User: The target is a sequence from the (R)-acetoin-forming diacetyl reductase of Lactobacillus gasseri. Where does my 80-residue minibinder sit on it?

Target: MTKLAIVTGAGQGIGKGIAERLVKDGYAIAVADINSETATEVANKLRNKGYQAKAYYVDVGENKIVNVIYSAYVFS

Starting binder: MKIINFEDLEIVFAGGGKFTEEQALLIIAQMFVITEDEEERKQFRKVLKENRDKVLSVMKKTGRENSPAFKKVKKIIEEN

Computed backbone of the complex, before any changes:
Amino acid sequence: MTKLAIVTGAGQGIGKGIAERLVKDGYAIAVADINSETATEVANKLRNKGYQAKAYYVDVGENKIVNVIYSAYVFS
Amino acid sequence: MKIINFEDLEIVFAGGGKFTEEQALLIIAQMFVITEDEEERKQFRKVLKENRDKVLSVMKKTGRENSPAFKKVKKIIEEN
């Protein structure tokens, strides 16, 4: 079973790093961002490296995506 | 970072601020509507049906209950 990780806020700094970490661990990544250009750019970069990534334009219902959280221990 | 798990699906919030299970379900509902991948659609449908009360609650709280996109979601979660 391929695990899917939905990463919101991934178009920003460390969020991008989180998505890159997860793809190396075998996750397919869904980049969920209200900014479709940002989400597409991140997903395209991952796909160009041979990973499974898609961009989804979504409204998260929040106006506070201002901090980045490390995801390195998500797999622990 | 906030991690919310639904059985076979992990939702990782990389941004700052509050991230709740209801917000994760709202994201999944939107992805269910737009995905072209059958395996994703099946996975999202399962999560949405298993959490139907929370999905309906967040749709109502955010004013999305009557949007065309979410009418499709409401239909599937009200089915048995």

Model: The binder's second strand pairs with the target strand running from Leu4 to Thr8, while its helices and a loop cover target Ile6, Lys54 and Tyr56. All structures and outcomes here come from computation, with no assay behind them.

User: Each design builds on the best design so far. Binder Ile11 rests against target Ile6, and Phe19 has no steady contact. Say what Ile11→Arg with Phe19→Tyr does to the interaction.

Model: It loosens the predicted interaction, and the binder can no longer be placed with confidence. A charge beside hydrophobic target Ile6 may be responsible, though the mutations aren't separated.

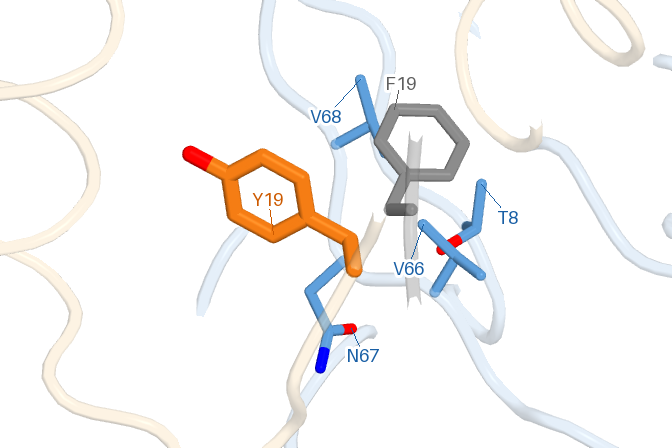
Binder Phe19→Tyr, old side chain gray and new orange, with target Thr8, Val66, Asn67 and Val68 in blue. In every panel, a dashed line is a polar contact in that particular model; the text goes by what most predictions agree on, which may be fewer bonds.

User: Binder Val12 makes backbone hydrogen bonds with target Ile6 and Thr8 and touches Val7 and Ile18. Binder Gly17 has no stable partner. What's the likely effect of Val12→Ile with Gly17→Arg?

Model: Likely no real change, so the starting design stays. The pose shifts, Ile12 keeps the same partners, and Arg17 only grazes target Val60 and Gly61. Isoleucine, beta-branched like valine, seems tolerated in this strand.

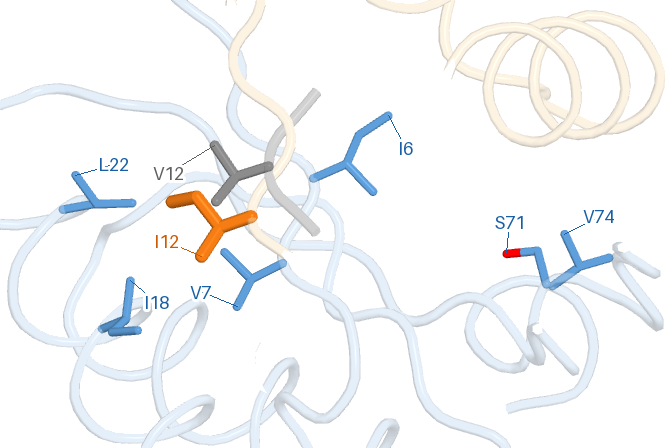
Binder Val12→Ile with target Ile6, Val7, Ile18 and Leu22.

User: Binder Glu36 has no steady contact, and Glu40 in the second helix hydrogen-bonds to target Tyr56. Is Glu36→Asp with Glu40→His bad news for binding?

Model: No, good news: predicted binding rises, and both are carried forward. In a shifted pose, Asp36 forms a salt bridge with target Lys54. His40 keeps the hydrogen bond and lies against target Leu4, Lys54 and Tyr56. Either the charge pairing or the ring's packing could explain the gain.

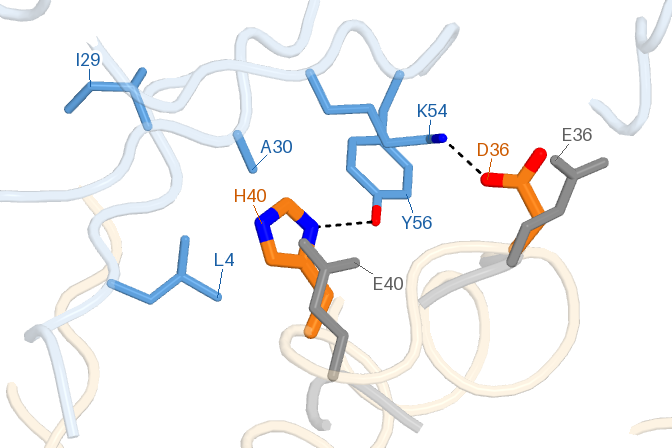
Binder Glu40→His and Glu36→Asp with target Leu4, Lys54 and Tyr56.

User: Binder Asp8 now pairs with the backbone of target Leu4, and Phe13 touches target Thr8. Can Asp8→Arg with Phe13→Tyr be regarded as beneficial?

Model: No, it is predicted to be detrimental and is dropped. Both new residues keep the old contacts, which leaves the loss unexplained.

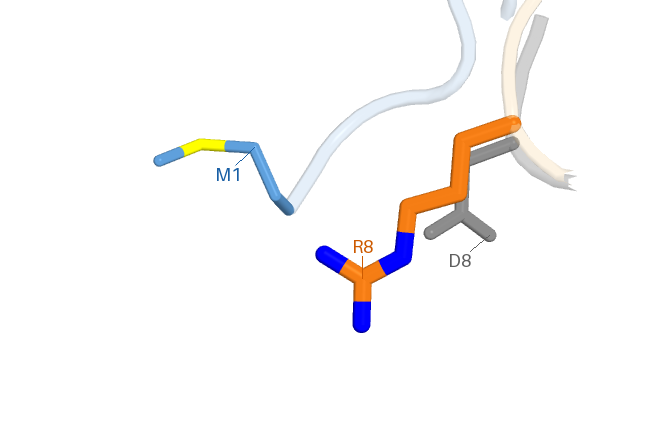
Binder Asp8→Arg with target Met1.

User: In the binder's loops, Ala14's backbone hydrogen-bonds to target Thr8, and Arg64 bonds to the backbone of target Val66. Would Ala14→Phe with Arg64→Met be an upgrade?

Model: No, a predicted downgrade. Phe14 reaches target Val7, Ile14, Gly15 and Ile18, and Met64 touches target Val66, but both hydrogen bonds disappear. Binder Val12 also loses its packing, so the large ring may be crowding it out.

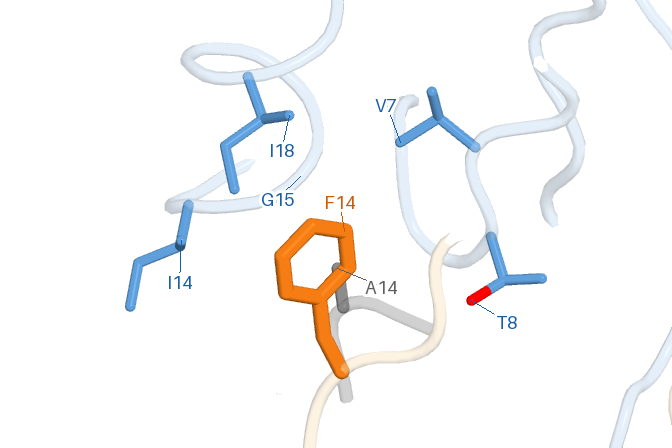
Binder Ala14→Phe with target Val7, Ile14, Gly15 and Ile18.

User: Binder His40 contacts target Leu4, Lys54 and Tyr56, while Phe44, a helical turn away, covers target Leu4, Ile6 and Tyr56. Say what His40→Asn with Phe44→Trp does.

Model: It loosens the modelled interaction. The binder adopts a different pose, where Trp44 keeps the same partners but Asn40 only brushes the target. Losing histidine's packing and hydrogen bond could matter, as could tryptophan's bulk.

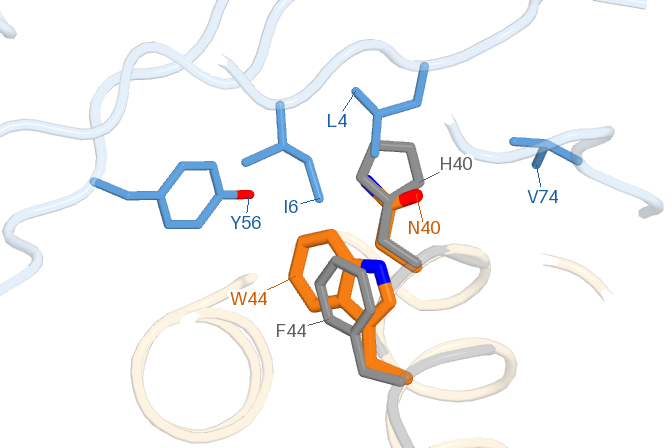
Binder His40→Asn and Phe44→Trp, the old binder laid onto the new pose, with target Leu4, Ile6 and Tyr56.

User: Binder Asp37, in a loop, touches target Lys54. What's the likely effect of Asp37→Gln together with Phe44→Val, replacing that same ring?

Model: Likely no real change, and neither is kept. Gln37 still touches target Lys54, while Val44 hardly reaches target Leu4. The ring may be dispensable, or a new contact between binder Phe13 and target Val60 may compensate.

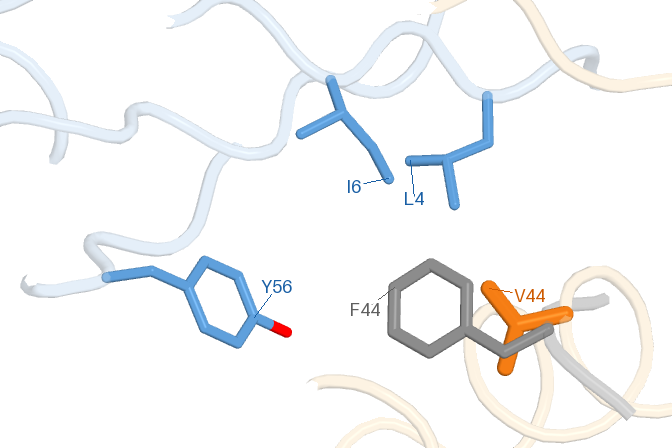
Binder Phe44→Val with target Leu4, Ile6 and Tyr56.

User: Binder Phe19 now touches target Val60, and loop residue Thr35 both rests on and hydrogen-bonds to target Tyr56. Is Phe19→Tyr with Thr35→Val bad news?

Model: Yes, predicted binding suffers. Tyr19 only skims target Val60 and Glu62. Val35 still touches target Tyr56 but has no hydroxyl for the hydrogen bond, a plausible part of the loss.

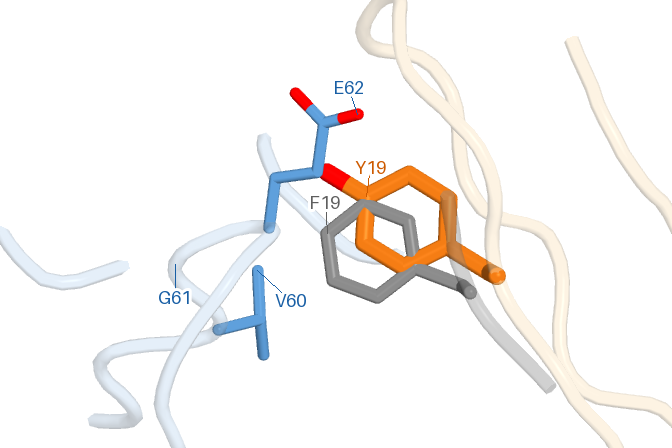
Binder Phe19→Tyr with target Val60, Gly61 and Glu62.

User: Binder Ile11 touches target Ile6, and Ala14 has its backbone bond to target Thr8. Can Ile11→Val with Ala14→Pro be regarded as beneficial?

Model: Yes, it is computed to be beneficial, and both are kept. Val11 still meets target Ile6. Pro14 trades the hydrogen bond for packing against target Thr8, Ile14, Gly15 and Ile18. Its compact ring may fit where phenylalanine crowded binder Val12, though Val11 could share the credit.

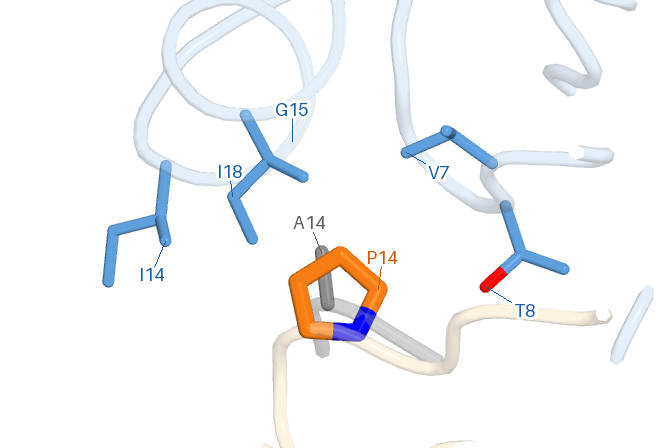
Binder Ala14→Pro with target Thr8, Ile14, Gly15 and Ile18.

User: Binder Asp8 and Glu10 both pair with the target strand's backbone. Glu10 also forms a salt bridge with target Lys3, and touches and hydrogen-bonds to target Tyr27. Would Asp8→Asn with Glu10→Ile be an upgrade?

Model: Yes, a predicted upgrade, and this becomes the best design so far. The backbone pairing holds, Asn8 touches target Met1, and Ile10 lies against target Ala5 and Tyr27. A hydrophobic, strand-favoring residue may be worth more than the lost polar contacts, although Asn8 may contribute too.

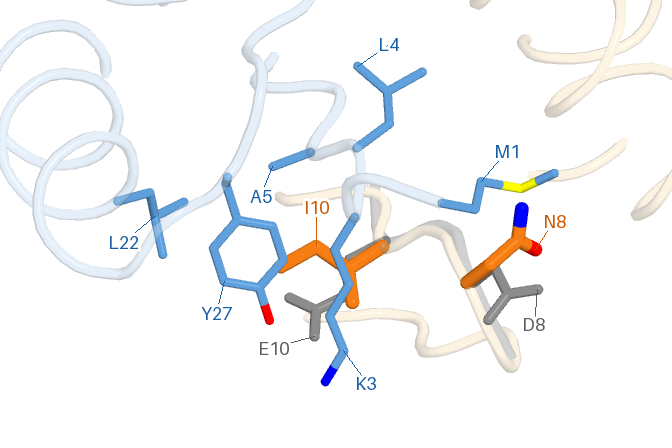
Binder Glu10→Ile and Asp8→Asn with target Met1, Lys3, Ala5 and Tyr27.

User: Binder Ile27, in the first helix, now has no steady contact, and Thr35 still bonds to target Tyr56. Say what Ile27→Val with Thr35→Asp does.

Model: It loosens the predicted interaction. Val27 grazes target Ile6, while Asp35 keeps the hydrogen bond and adds a salt bridge to target Lys54. However, binder Asp37 loses that lysine, and binder His40 and Phe44 stop packing against target Tyr56, which may outweigh the bridge.

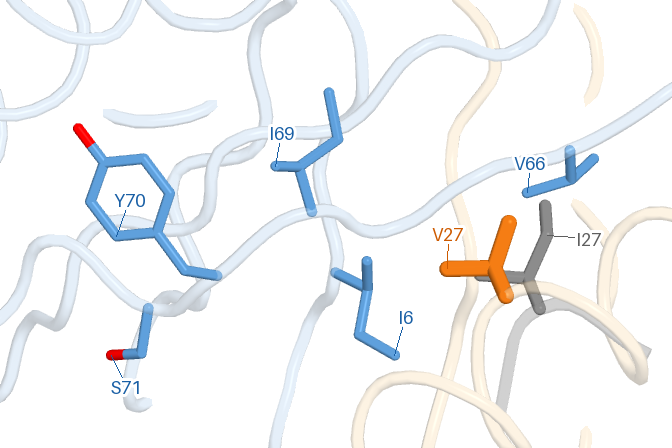
Binder Ile27→Val with target Ile6, Val66 and Ile69.

User: In the paired strand, binder Ile10 touches target Ala5 and Tyr27, and Val12 touches target Val7 and Ile18. What's the likely effect of Ile10→Leu with Val12→Leu?

Model: Likely a loss in binding. The backbone bonds persist and Leu10 keeps its partners, but Leu12 exchanges target Ile18 for Leu22. Since isoleucine seemed tolerated at position 12, the strand may prefer beta-branched side chains, which favor an extended backbone.

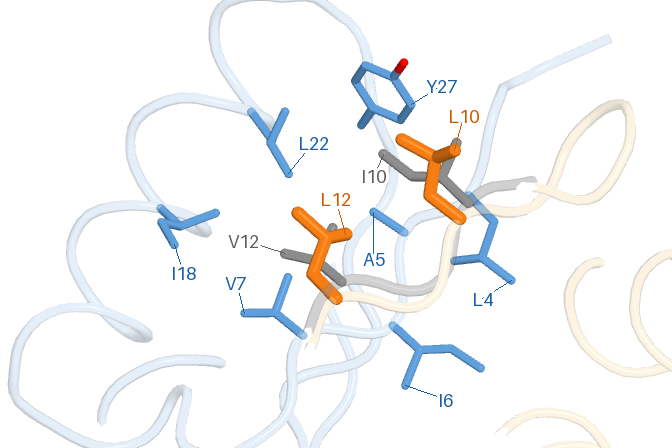
Binder Val12→Leu and Ile10→Leu with target Ala5, Val7, Ile18, Leu22 and Tyr27.

User: Binder Ile34 currently lacks a stable partner, while Thr35 holds target Tyr56. Is Ile34→Thr with Thr35→Asp bad news?

Model: Yes, modelled binding suffers. Thr34 touches target Val68, and Asp35 again engages target Lys54 and Tyr56. The cost may lie elsewhere: binder Asn8, Leu9 and Asp37 lose target Met1, Ile6 and Lys54, respectively.

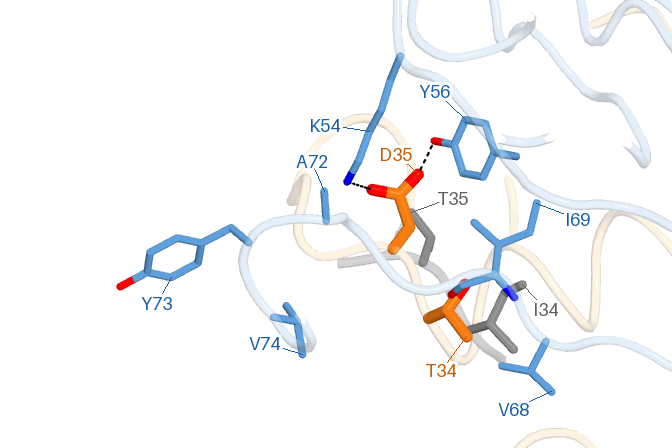
Binder Ile34→Thr and Thr35→Asp with target Lys54, Tyr56 and Val68.

User: Binder Met31, in the first helix, spans target Ile6 and Tyr56, sharing that tyrosine with Thr35. Can Met31→Val with Thr35→Asp be regarded as beneficial?

Model: No, it is expected to be detrimental. Val31 touches target Tyr56 and Val68 but misses Ile6. Asp35 bonds to target Lys54 and Tyr56 without packing against the ring, and binder Asp37 and His40 lose the lysine. Reduced packing is a plausible cause.

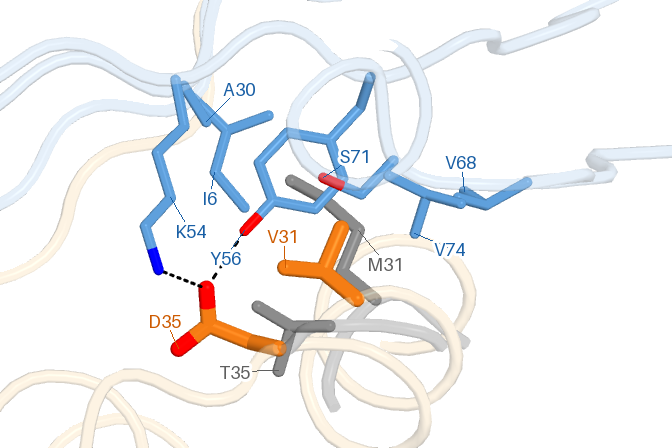
Binder Met31→Val and Thr35→Asp with target Ile6, Lys54, Tyr56 and Val68.

User: Suppose someone combines Met31→Val with Ile34→Thr, replacing that spanning methionine and the unengaged isoleucine but leaving Thr35. Is that an upgrade?

Model: No, a computed downgrade. The pose shifts, Val31 touches only target Tyr56, and Thr34 scarcely reaches it. Valine may be too short to replace methionine. This also means Asp35 can't be assumed to explain the previous two losses alone.

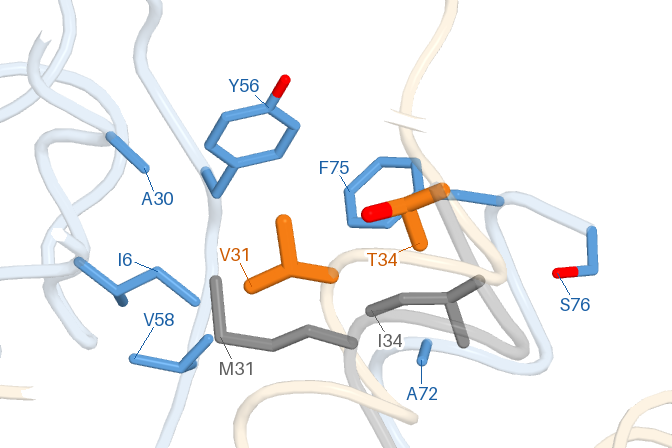
Binder Met31→Val and Ile34→Thr with target Ile6, Ala30 and Tyr56.

User: Binder Leu26, in the first helix, has no steady contact, and Thr35 bonds to target Tyr56. Say what Leu26→Pro with Thr35→Val does.

Model: It loosens the predicted interaction. Pro26 finds no partner, and Val35 keeps the packing without the hydrogen bond. The pose shifts, and binder Asn8 loses its pairing with target Leu4. Both the missing hydroxyl and proline's tendency to disrupt helices could contribute.

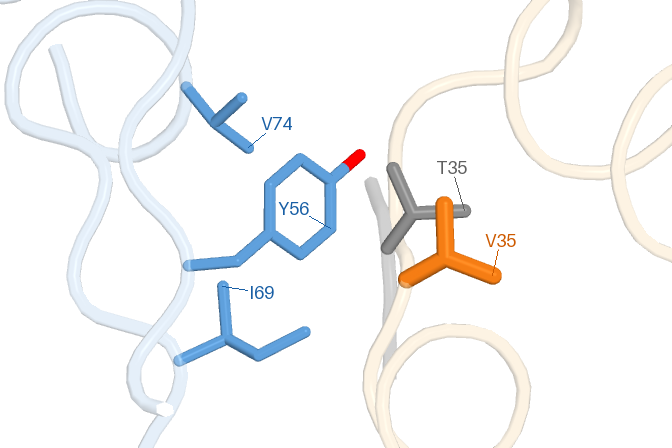
Binder Thr35→Val with target Tyr56, Ile69 and Val74.

User: Binder Gln30, in the same helix, lightly brushes target Val68, and Thr35 sits against target Tyr56. What's the likely effect of Gln30→Leu with Thr35→Leu?

Model: Likely a large loss in binding. Leu30 has no steady contact, and Leu35 only grazes target Tyr56. That tyrosine loses its hydrogen bonds to binder positions 35 and 40, while target Lys54 loses packing from binder Asp37 and His40. Leucine may fit poorly in this polar cluster, though its effect isn't isolated.

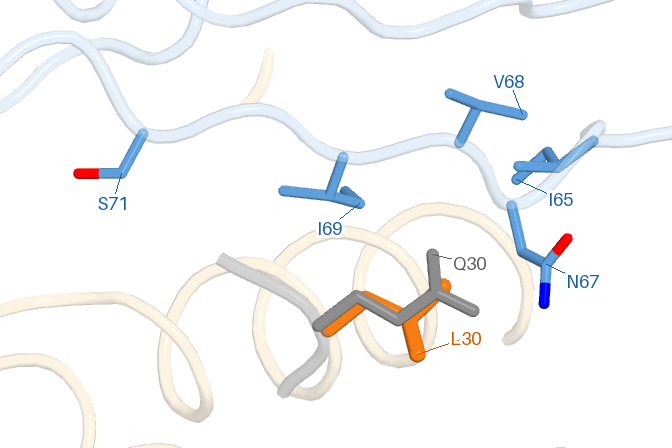
Binder Gln30→Leu with target Ile65, Asn67, Val68 and Ile69.

User: Which design is best overall?

Model: The one carrying Asp8→Asn, Glu10→Ile, Ile11→Val, Ala14→Pro, Glu36→Asp and Glu40→His. It is predicted to bind far better than the start, with a confidently modelled interface.

Final binder: MKIINFENLIVVFPGGGKFTEEQALLIIAQMFVITDDEEHRKQFRKVLKENRDKVLSVMKKTGRENSPAFKKVKKIIEEN

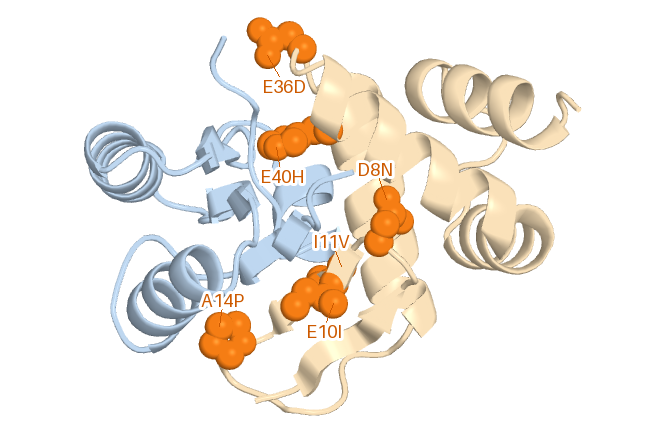
The final complex, target pale blue and binder pale orange, with side chains that differ from the start as orange spheres.

User: What does this target want from a binder?

Model: The predictions favor backbone pairing between binder positions 8 to 12 and target Leu4, Ile6 and Thr8, with beta-branched hydrophobic residues at 10, 11 and 12. Asparagine at 8 and a compact proline at 14 flank that strand, the proline meeting the target helix at Ile14 and Ile18.

Around target Lys54 and Tyr56, they favor a long hydrophobic methionine at binder position 31, threonine at 35 and histidine at 40 to combine packing with hydrogen bonding, and aspartate at 36 for the salt bridge. Binder positions 37 and 44 seem to allow some variation.

They argue against arginine at 11, leucines at 10 and 12, a bulky ring at 14, proline within the first helix, and replacing Met31, Thr35 or His40, even for an extra salt bridge. Because the mutations come in pairs, each single-position preference remains an inference.